Engineer: The target is an N-acetyltransferase domain-containing protein from Streptomyces: MTAMQTRHARPDDAAAVAGVHVRSWQVAFSGLVPQHYLDAMTPSREEPAWKTRIAAARWPALGVLVAETEAGIVGFAGFGPSEGIPAIAETGTLYAEPEVWGTGIGKQLMLATMATLERADYTQASNC

The starting minibinder, 64 residues long, is: SFSALSTEERKKIKEIAKELVEKVKNAKSLREVKRLFKEAIEKYDDKEFDYLANFLGVLITYDN

This is the structural model for those sequences.
């Protein structure tokens, strides 16, 4: 039985990533923000930005990991430089399909993200 | 089998996420960021963590 596997996102994953992003956002904020704001979110609007971000990956310091099961991509984590912290230290986004929330996929994806960033830190911090 | 957390529970997790984002923004090293996230992984159950991660993602994404 195959649980969840993480891998580097590819540009062709952008549609699935955008879908997960929109659906998880809409569920998390349901009842917390105006409904018309949630209704304006669409995967097609978000997809080009995700394709660009995935294509711009510079592993291990900048990239997108996807969580994949037999059903397809069910989660992702994007990470990379930010003005507020060192270039390799920021976790940017982490989203999972609402249908798999509570199954441990979010924590597994965060652990995989931290392992990836640990390799970037080790490579850059040669004296440690 | 998904069941939503209540509005009150989600608001509490949203405030926790805001606090964590500020700590991450102020972190001086990757080691500190990893410690903050490992602490959250240990403290919250799987459902709470998935809500927390969603709020973190939104706060980080839309602060730019």

Where do they meet?

Analyst: The binder's second helix lies along the target helix running through Lys107, Met110 and Glu118. Its third helix reaches target Trp101, the strand bearing Leu94 and Tyr95, and a patch around Trp25, Ala28 and Phe29, which its first helix also approaches. All structures and binding effects here are computed from modelled interfaces, not measured.

Engineer: The first variant has leucine in place of binder Tyr44, whose backbone hydrogen-bonds to target Lys107, and phenylalanine in place of Tyr62, which rests on target Trp25. Stronger or weaker?

Analyst: Weaker, by prediction, with no reliable pose. Either substitution could be responsible.

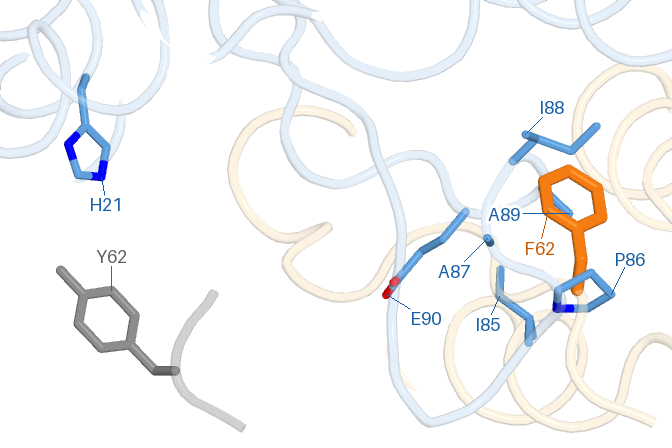
Phenylalanine in place of Tyr62, overlaid on the earlier pose near target His21 and Ile85 to Glu90, with the old side chain gray, the new orange and the target blue. Here and below, any dashes link polar atoms that lie close in one sampled model; the text goes by what most predictions agree on, which may be fewer bonds.

Engineer: Binder Arg10 hydrogen-bonds to the backbone of target Ala28 and Ser30, while Phe55 contacts target Phe29 and Leu32. True or false: glycine in place of Arg10, with proline in place of Phe55, would favor binding.

Analyst: False; predicted binding falls sharply, and the pose is uncertain. Glycine cannot make those side-chain bonds and proline disrupts helices, but their effects can't be separated.

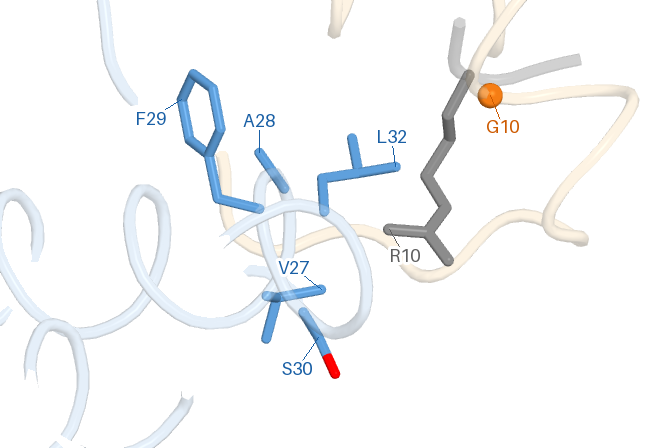
Glycine in place of Arg10, overlaid on the earlier pose beside target Ala28, Ser30 and Leu32.

Engineer: Binder Tyr51 lies against target Ala28 and Trp101. Would you expect lysine in place of Tyr51 to help engagement?

Analyst: No, it should hinder it badly. No dependable pose emerges. A flexible, charged chain is probably a poor substitute for a ring against these nonpolar neighbors.

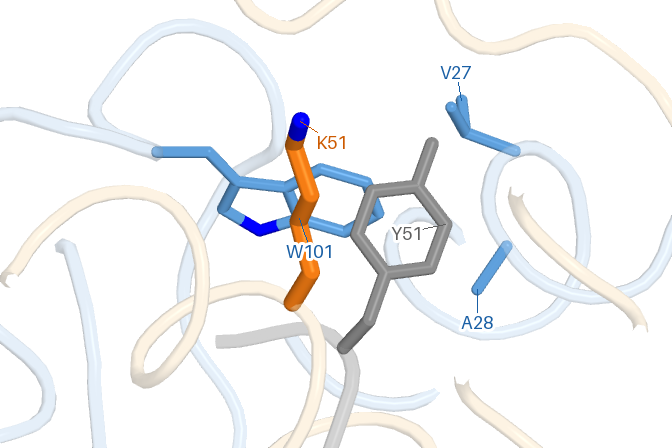
Lysine in place of Tyr51, near target Ala28 and Trp101.

Engineer: Binder Ala53 touches target Leu94. With glutamate in place of Ala53, is the binder stronger or weaker?

Analyst: Much weaker in the prediction, without a trustworthy placement. Glutamate may be too long here, and burying its charge beside leucine would be costly.

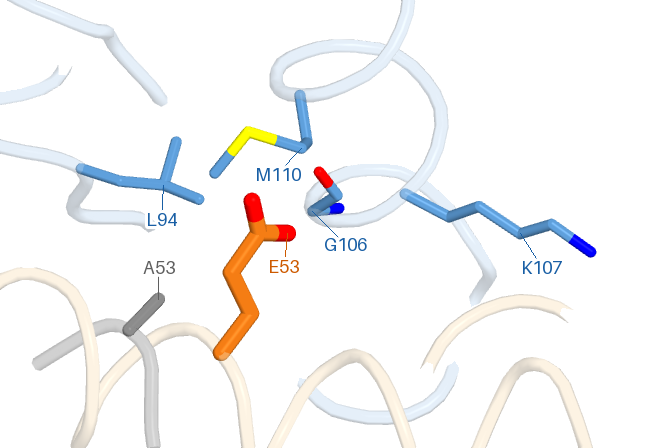
Glutamate in place of Ala53, near target Leu94 and Met110.

Engineer: True or false: valine in place of binder Phe55, the ring against target Phe29 and Leu32, would favor binding.

Analyst: False; it is predicted to disfavor binding, and the pose is unresolved. Valine is hydrophobic but probably too short to span that patch.

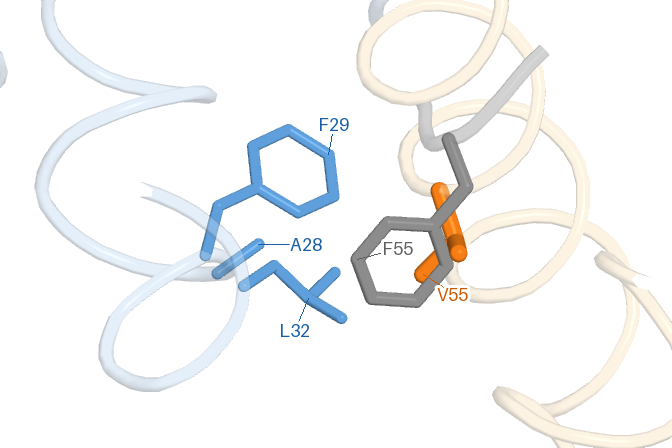
Valine in place of Phe55, near target Phe29 and Leu32.

Engineer: Binder Val58 sits against target Trp25 and Phe29. Should phenylalanine in place of Val58 help?

Analyst: Yes, it should, and this variant becomes the running best. Phe58 keeps both contacts and adds a backbone hydrogen bond to target Tyr95. Its ring plausibly covers the two aromatic neighbors more fully.

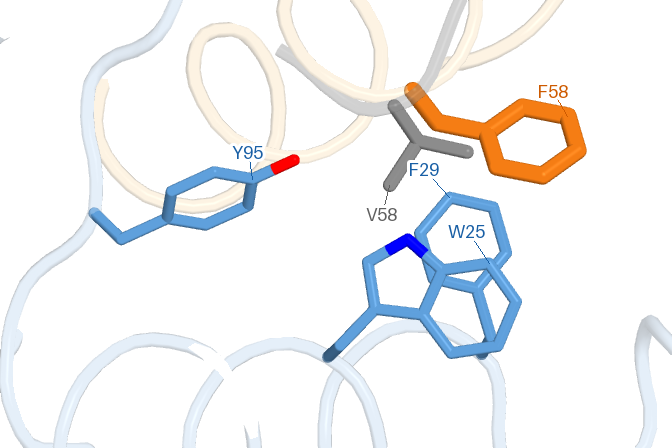
Phenylalanine in place of Val58, with target Trp25, Phe29 and Tyr95.

Engineer: In that design, binder Phe37 leans on target Met110. Is leucine in place of Phe37 stronger or weaker?

Analyst: Predicted to be weaker. Leu37 reaches target Met110 and Met114, and binder Tyr51 gains a hydrogen bond to the target Ala28 backbone, while binder Asn54 loses its packing against target Ser24. These changes don't clearly explain the decline.

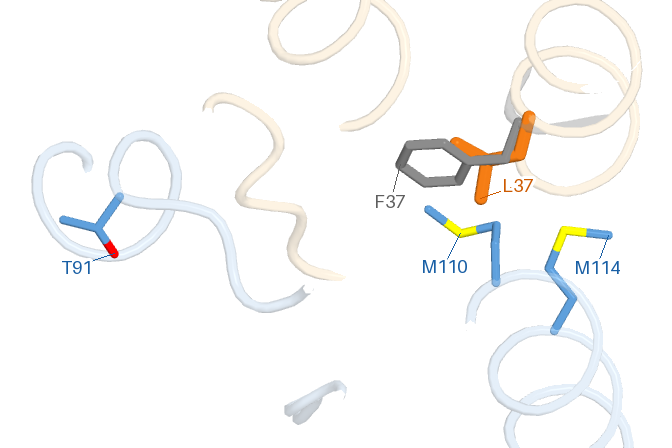
Leucine in place of Phe37, with target Thr91, Met110 and Met114.

Engineer: True or false: glycine in place of binder Tyr51, removing the ring from target Ala28 and Trp101, would favor binding.

Analyst: False; modelled binding weakens. Gly51 makes no consistent contact, and binder Asn54 stops packing against target Ser24, though Phe58 picks up target Val33. As with lysine, losing the ring's packing is a likely cause.

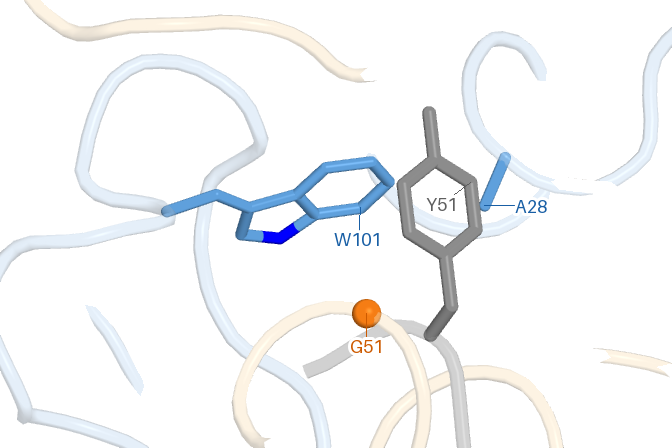
Glycine in place of Tyr51, near target Ala28 and Trp101.

Engineer: Would you expect threonine in place of binder Ala53, against target Leu94, to help?

Analyst: Yes, it should help, and it joins Phe58 in the running best. Thr53 still touches Leu94 and now hydrogen-bonds to its backbone. Unlike glutamate, threonine is compact and neutral, which probably lets it fit while satisfying a polar group on the strand.

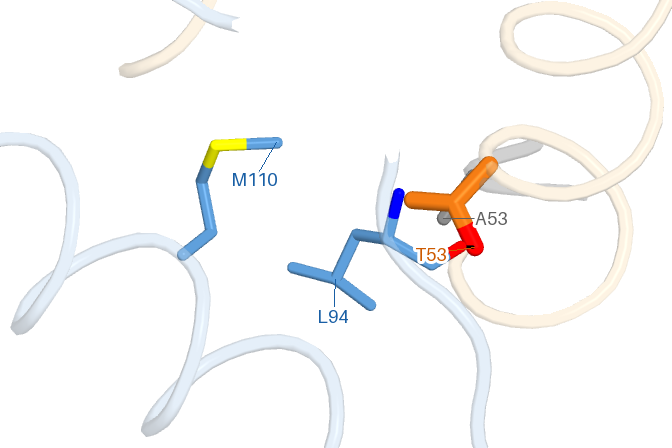
Threonine in place of Ala53, with target Leu94 and Met110.

Engineer: Binder Asp45, in a loop, only grazes target Lys107. Is isoleucine in place of Asp45 stronger or weaker?

Analyst: Far weaker, as predicted, with no settled pose. So slight a contact hardly explains that. Aspartate might shape the turn into the third helix, or offer useful negative charge near the lysine.

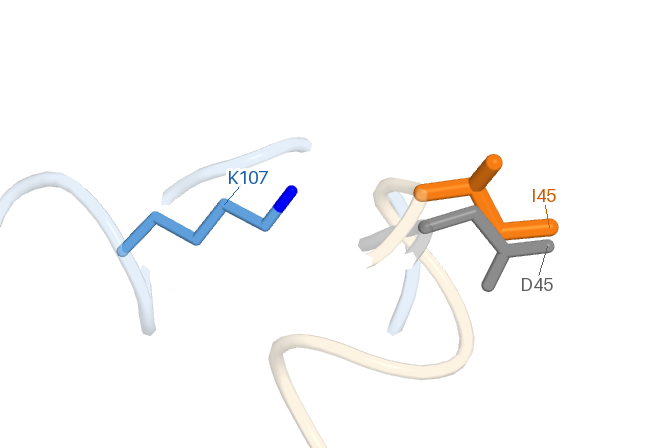
Isoleucine in place of Asp45, overlaid on the earlier pose near target Lys107.

Engineer: Binder Tyr44 bonds to target Lys107 through its backbone. True or false: glutamine in place of Tyr44 would favor binding.

Analyst: False; predicted binding is about the same, so the running best keeps tyrosine. Gln44 makes the same bond, which evidently doesn't need the ring.

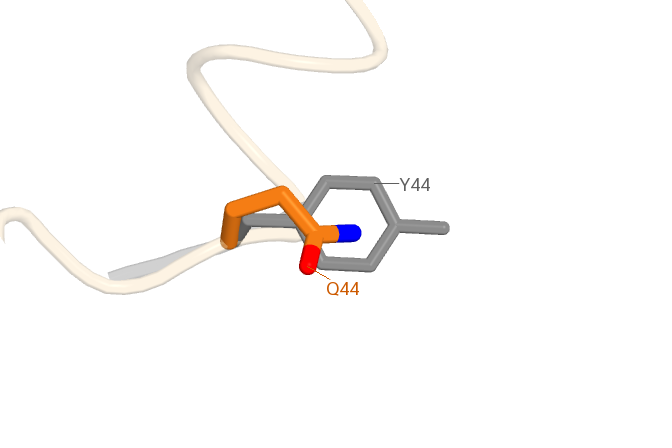
Glutamine in place of Tyr44, with no target residue close enough to draw.

Engineer: Binder Phe49 nestles against target Gly106, Lys107 and Met110. Should histidine in place of Phe49 help engagement?

Analyst: No, it should hinder it severely, and the binder has no convincing placement. A smaller, more polar ring probably suits this largely nonpolar surface poorly.

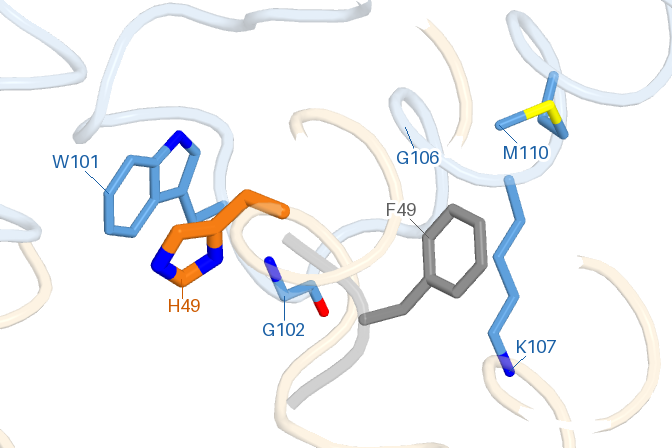
Histidine in place of Phe49, overlaid on the earlier pose near target Gly106, Lys107 and Met110.

Engineer: With serine in place of binder Phe55, at target Phe29 and Leu32, is the result stronger or weaker?

Analyst: Weaker, computationally. Ser55 merely brushes Phe29. Together with valine, this suggests the position needs reach as well as hydrophobicity.

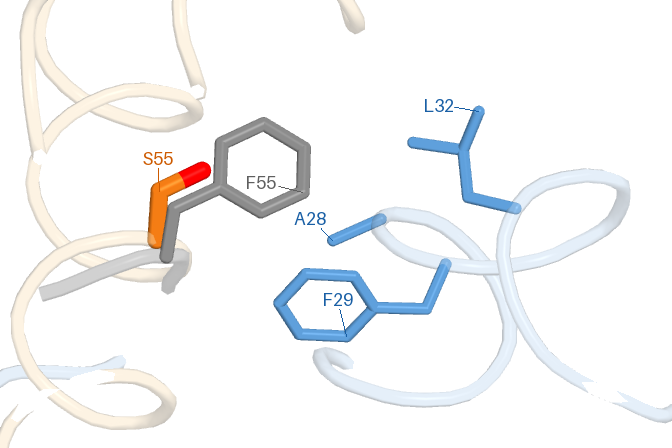
Serine in place of Phe55, near target Phe29 and Leu32.

Engineer: Binder Lys34 forms a salt bridge with target Glu118. Binder Asn54 hydrogen-bonds to target Ser24 and also contacts Ala28, Tyr95 and Trp101. True or false: isoleucine in place of Lys34, with valine in place of Asn54, would favor binding.

Analyst: True, in the prediction, and both enter the running best. The salt bridge and hydrogen bond disappear. Ile34 lies against target Met114 and Glu118, Val54 keeps its neighbors and adds target Trp25, and binder Phe55 gains target Ala28. Nonpolar packing may outweigh the lost polar bonds, but neither substitution can be credited alone.

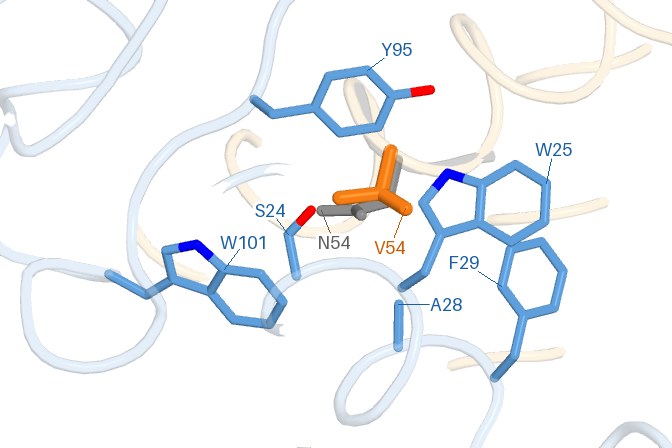
Valine in place of Asn54, among target Ser24, Trp25, Ala28, Tyr95 and Trp101.

Engineer: Would you expect tyrosine in place of binder Phe49, against target Gly106, Lys107 and Met110, to help?

Analyst: No, it should hinder engagement. Tyr49 touches the same residues, so the contacts offer no explanation. Like histidine, it may bring a polar group where one is unwelcome.

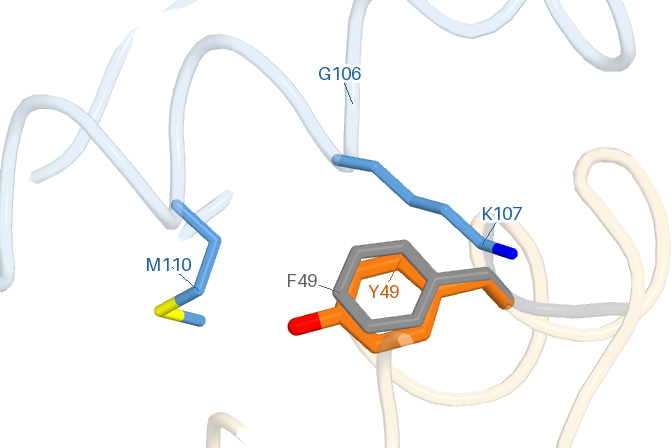
Tyrosine in place of Phe49, with target Gly106, Lys107 and Met110.

Engineer: Binder Lys38 has no lasting contact with the target. Is asparagine in place of Lys38 stronger or weaker?

Analyst: Neither; predicted binding is comparable, and lysine stays. Asn38 just skims target Leu111 and Met114, probably too lightly to matter.

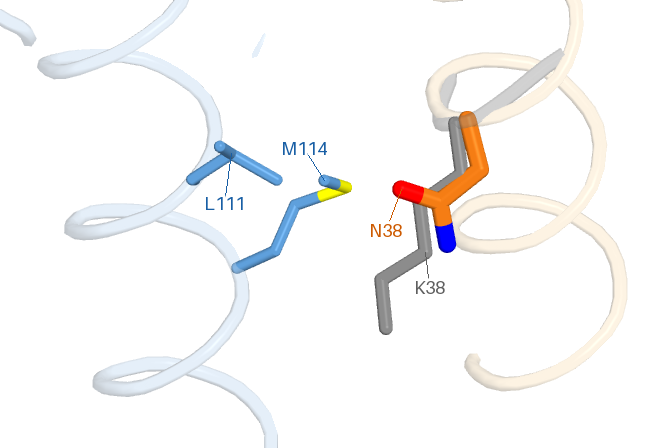
Asparagine in place of Lys38, near target Leu111 and Met114.

Engineer: Take leucine in place of binder Phe49, at target Gly106, Lys107 and Met110, with lysine in place of Tyr51, at target Ala28 and Trp101. True or false: these would favor binding.

Analyst: False; computed binding drops steeply, leaving no credible pose. Lys51 alone was already very unfavorable in the starting design, so leucine's own effect is unknown.

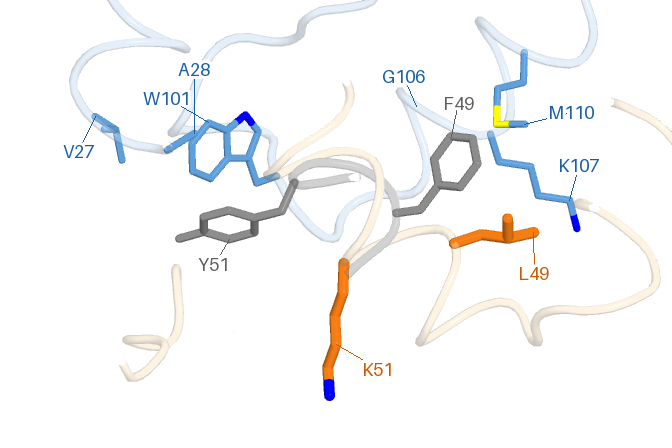
Leucine in place of Phe49 and lysine in place of Tyr51, near target Ala28, Trp101, Lys107 and Met110.

Engineer: Which design is best overall?

Analyst: The one carrying Ile34, Thr53, Val54 and Phe58: SFSALSTEERKKIKEIAKELVEKVKNAKSLREVIRLFKEAIEKYDDKEFDYLTVFLGFLITYDN

It is predicted to bind far better than the start, with a confidently modelled interface. Phe58 still contacts target Trp25 and Phe29, though its backbone bond to Tyr95 no longer appears.

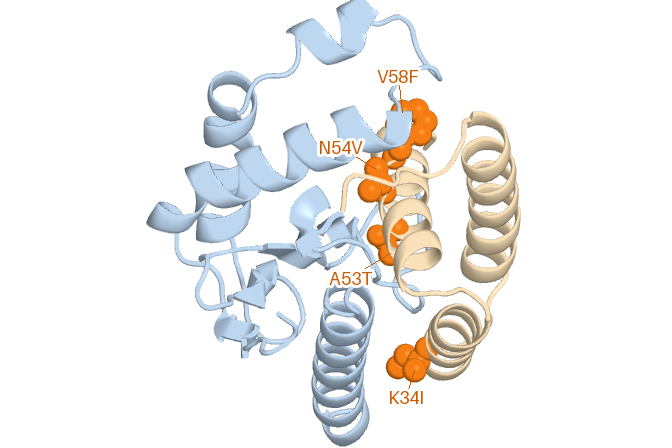
The final complex, target pale blue and binder pale orange, with side chains that differ from the start as orange spheres.

Engineer: What does this target want from a binder?

Analyst: The predictions favor aromatic packing, especially from the binder's third helix: Phe49 against target Gly106, Lys107 and Met110, Tyr51 against Ala28 and Trp101, Phe55 against Phe29 and Leu32, and Phe58 against Trp25 and Phe29. They also favor Phe37 beside target Met110, a small, neutral hydrogen-bonding residue at 53 for the target Leu94 backbone, and Ile34 and Val54 as a pair.

Binder Arg10, Asp46 and Asp50 supply hydrogen bonds to the target backbone, and Asp46 pairs with target Lys107, though none was varied alone. Positions 38 and 44 tolerate the polar replacements tried. The predictions argue against lysine or glycine at 51, glutamate at 53, polar rings at 49, small side chains at 55, and isoleucine in place of the loop's Asp45.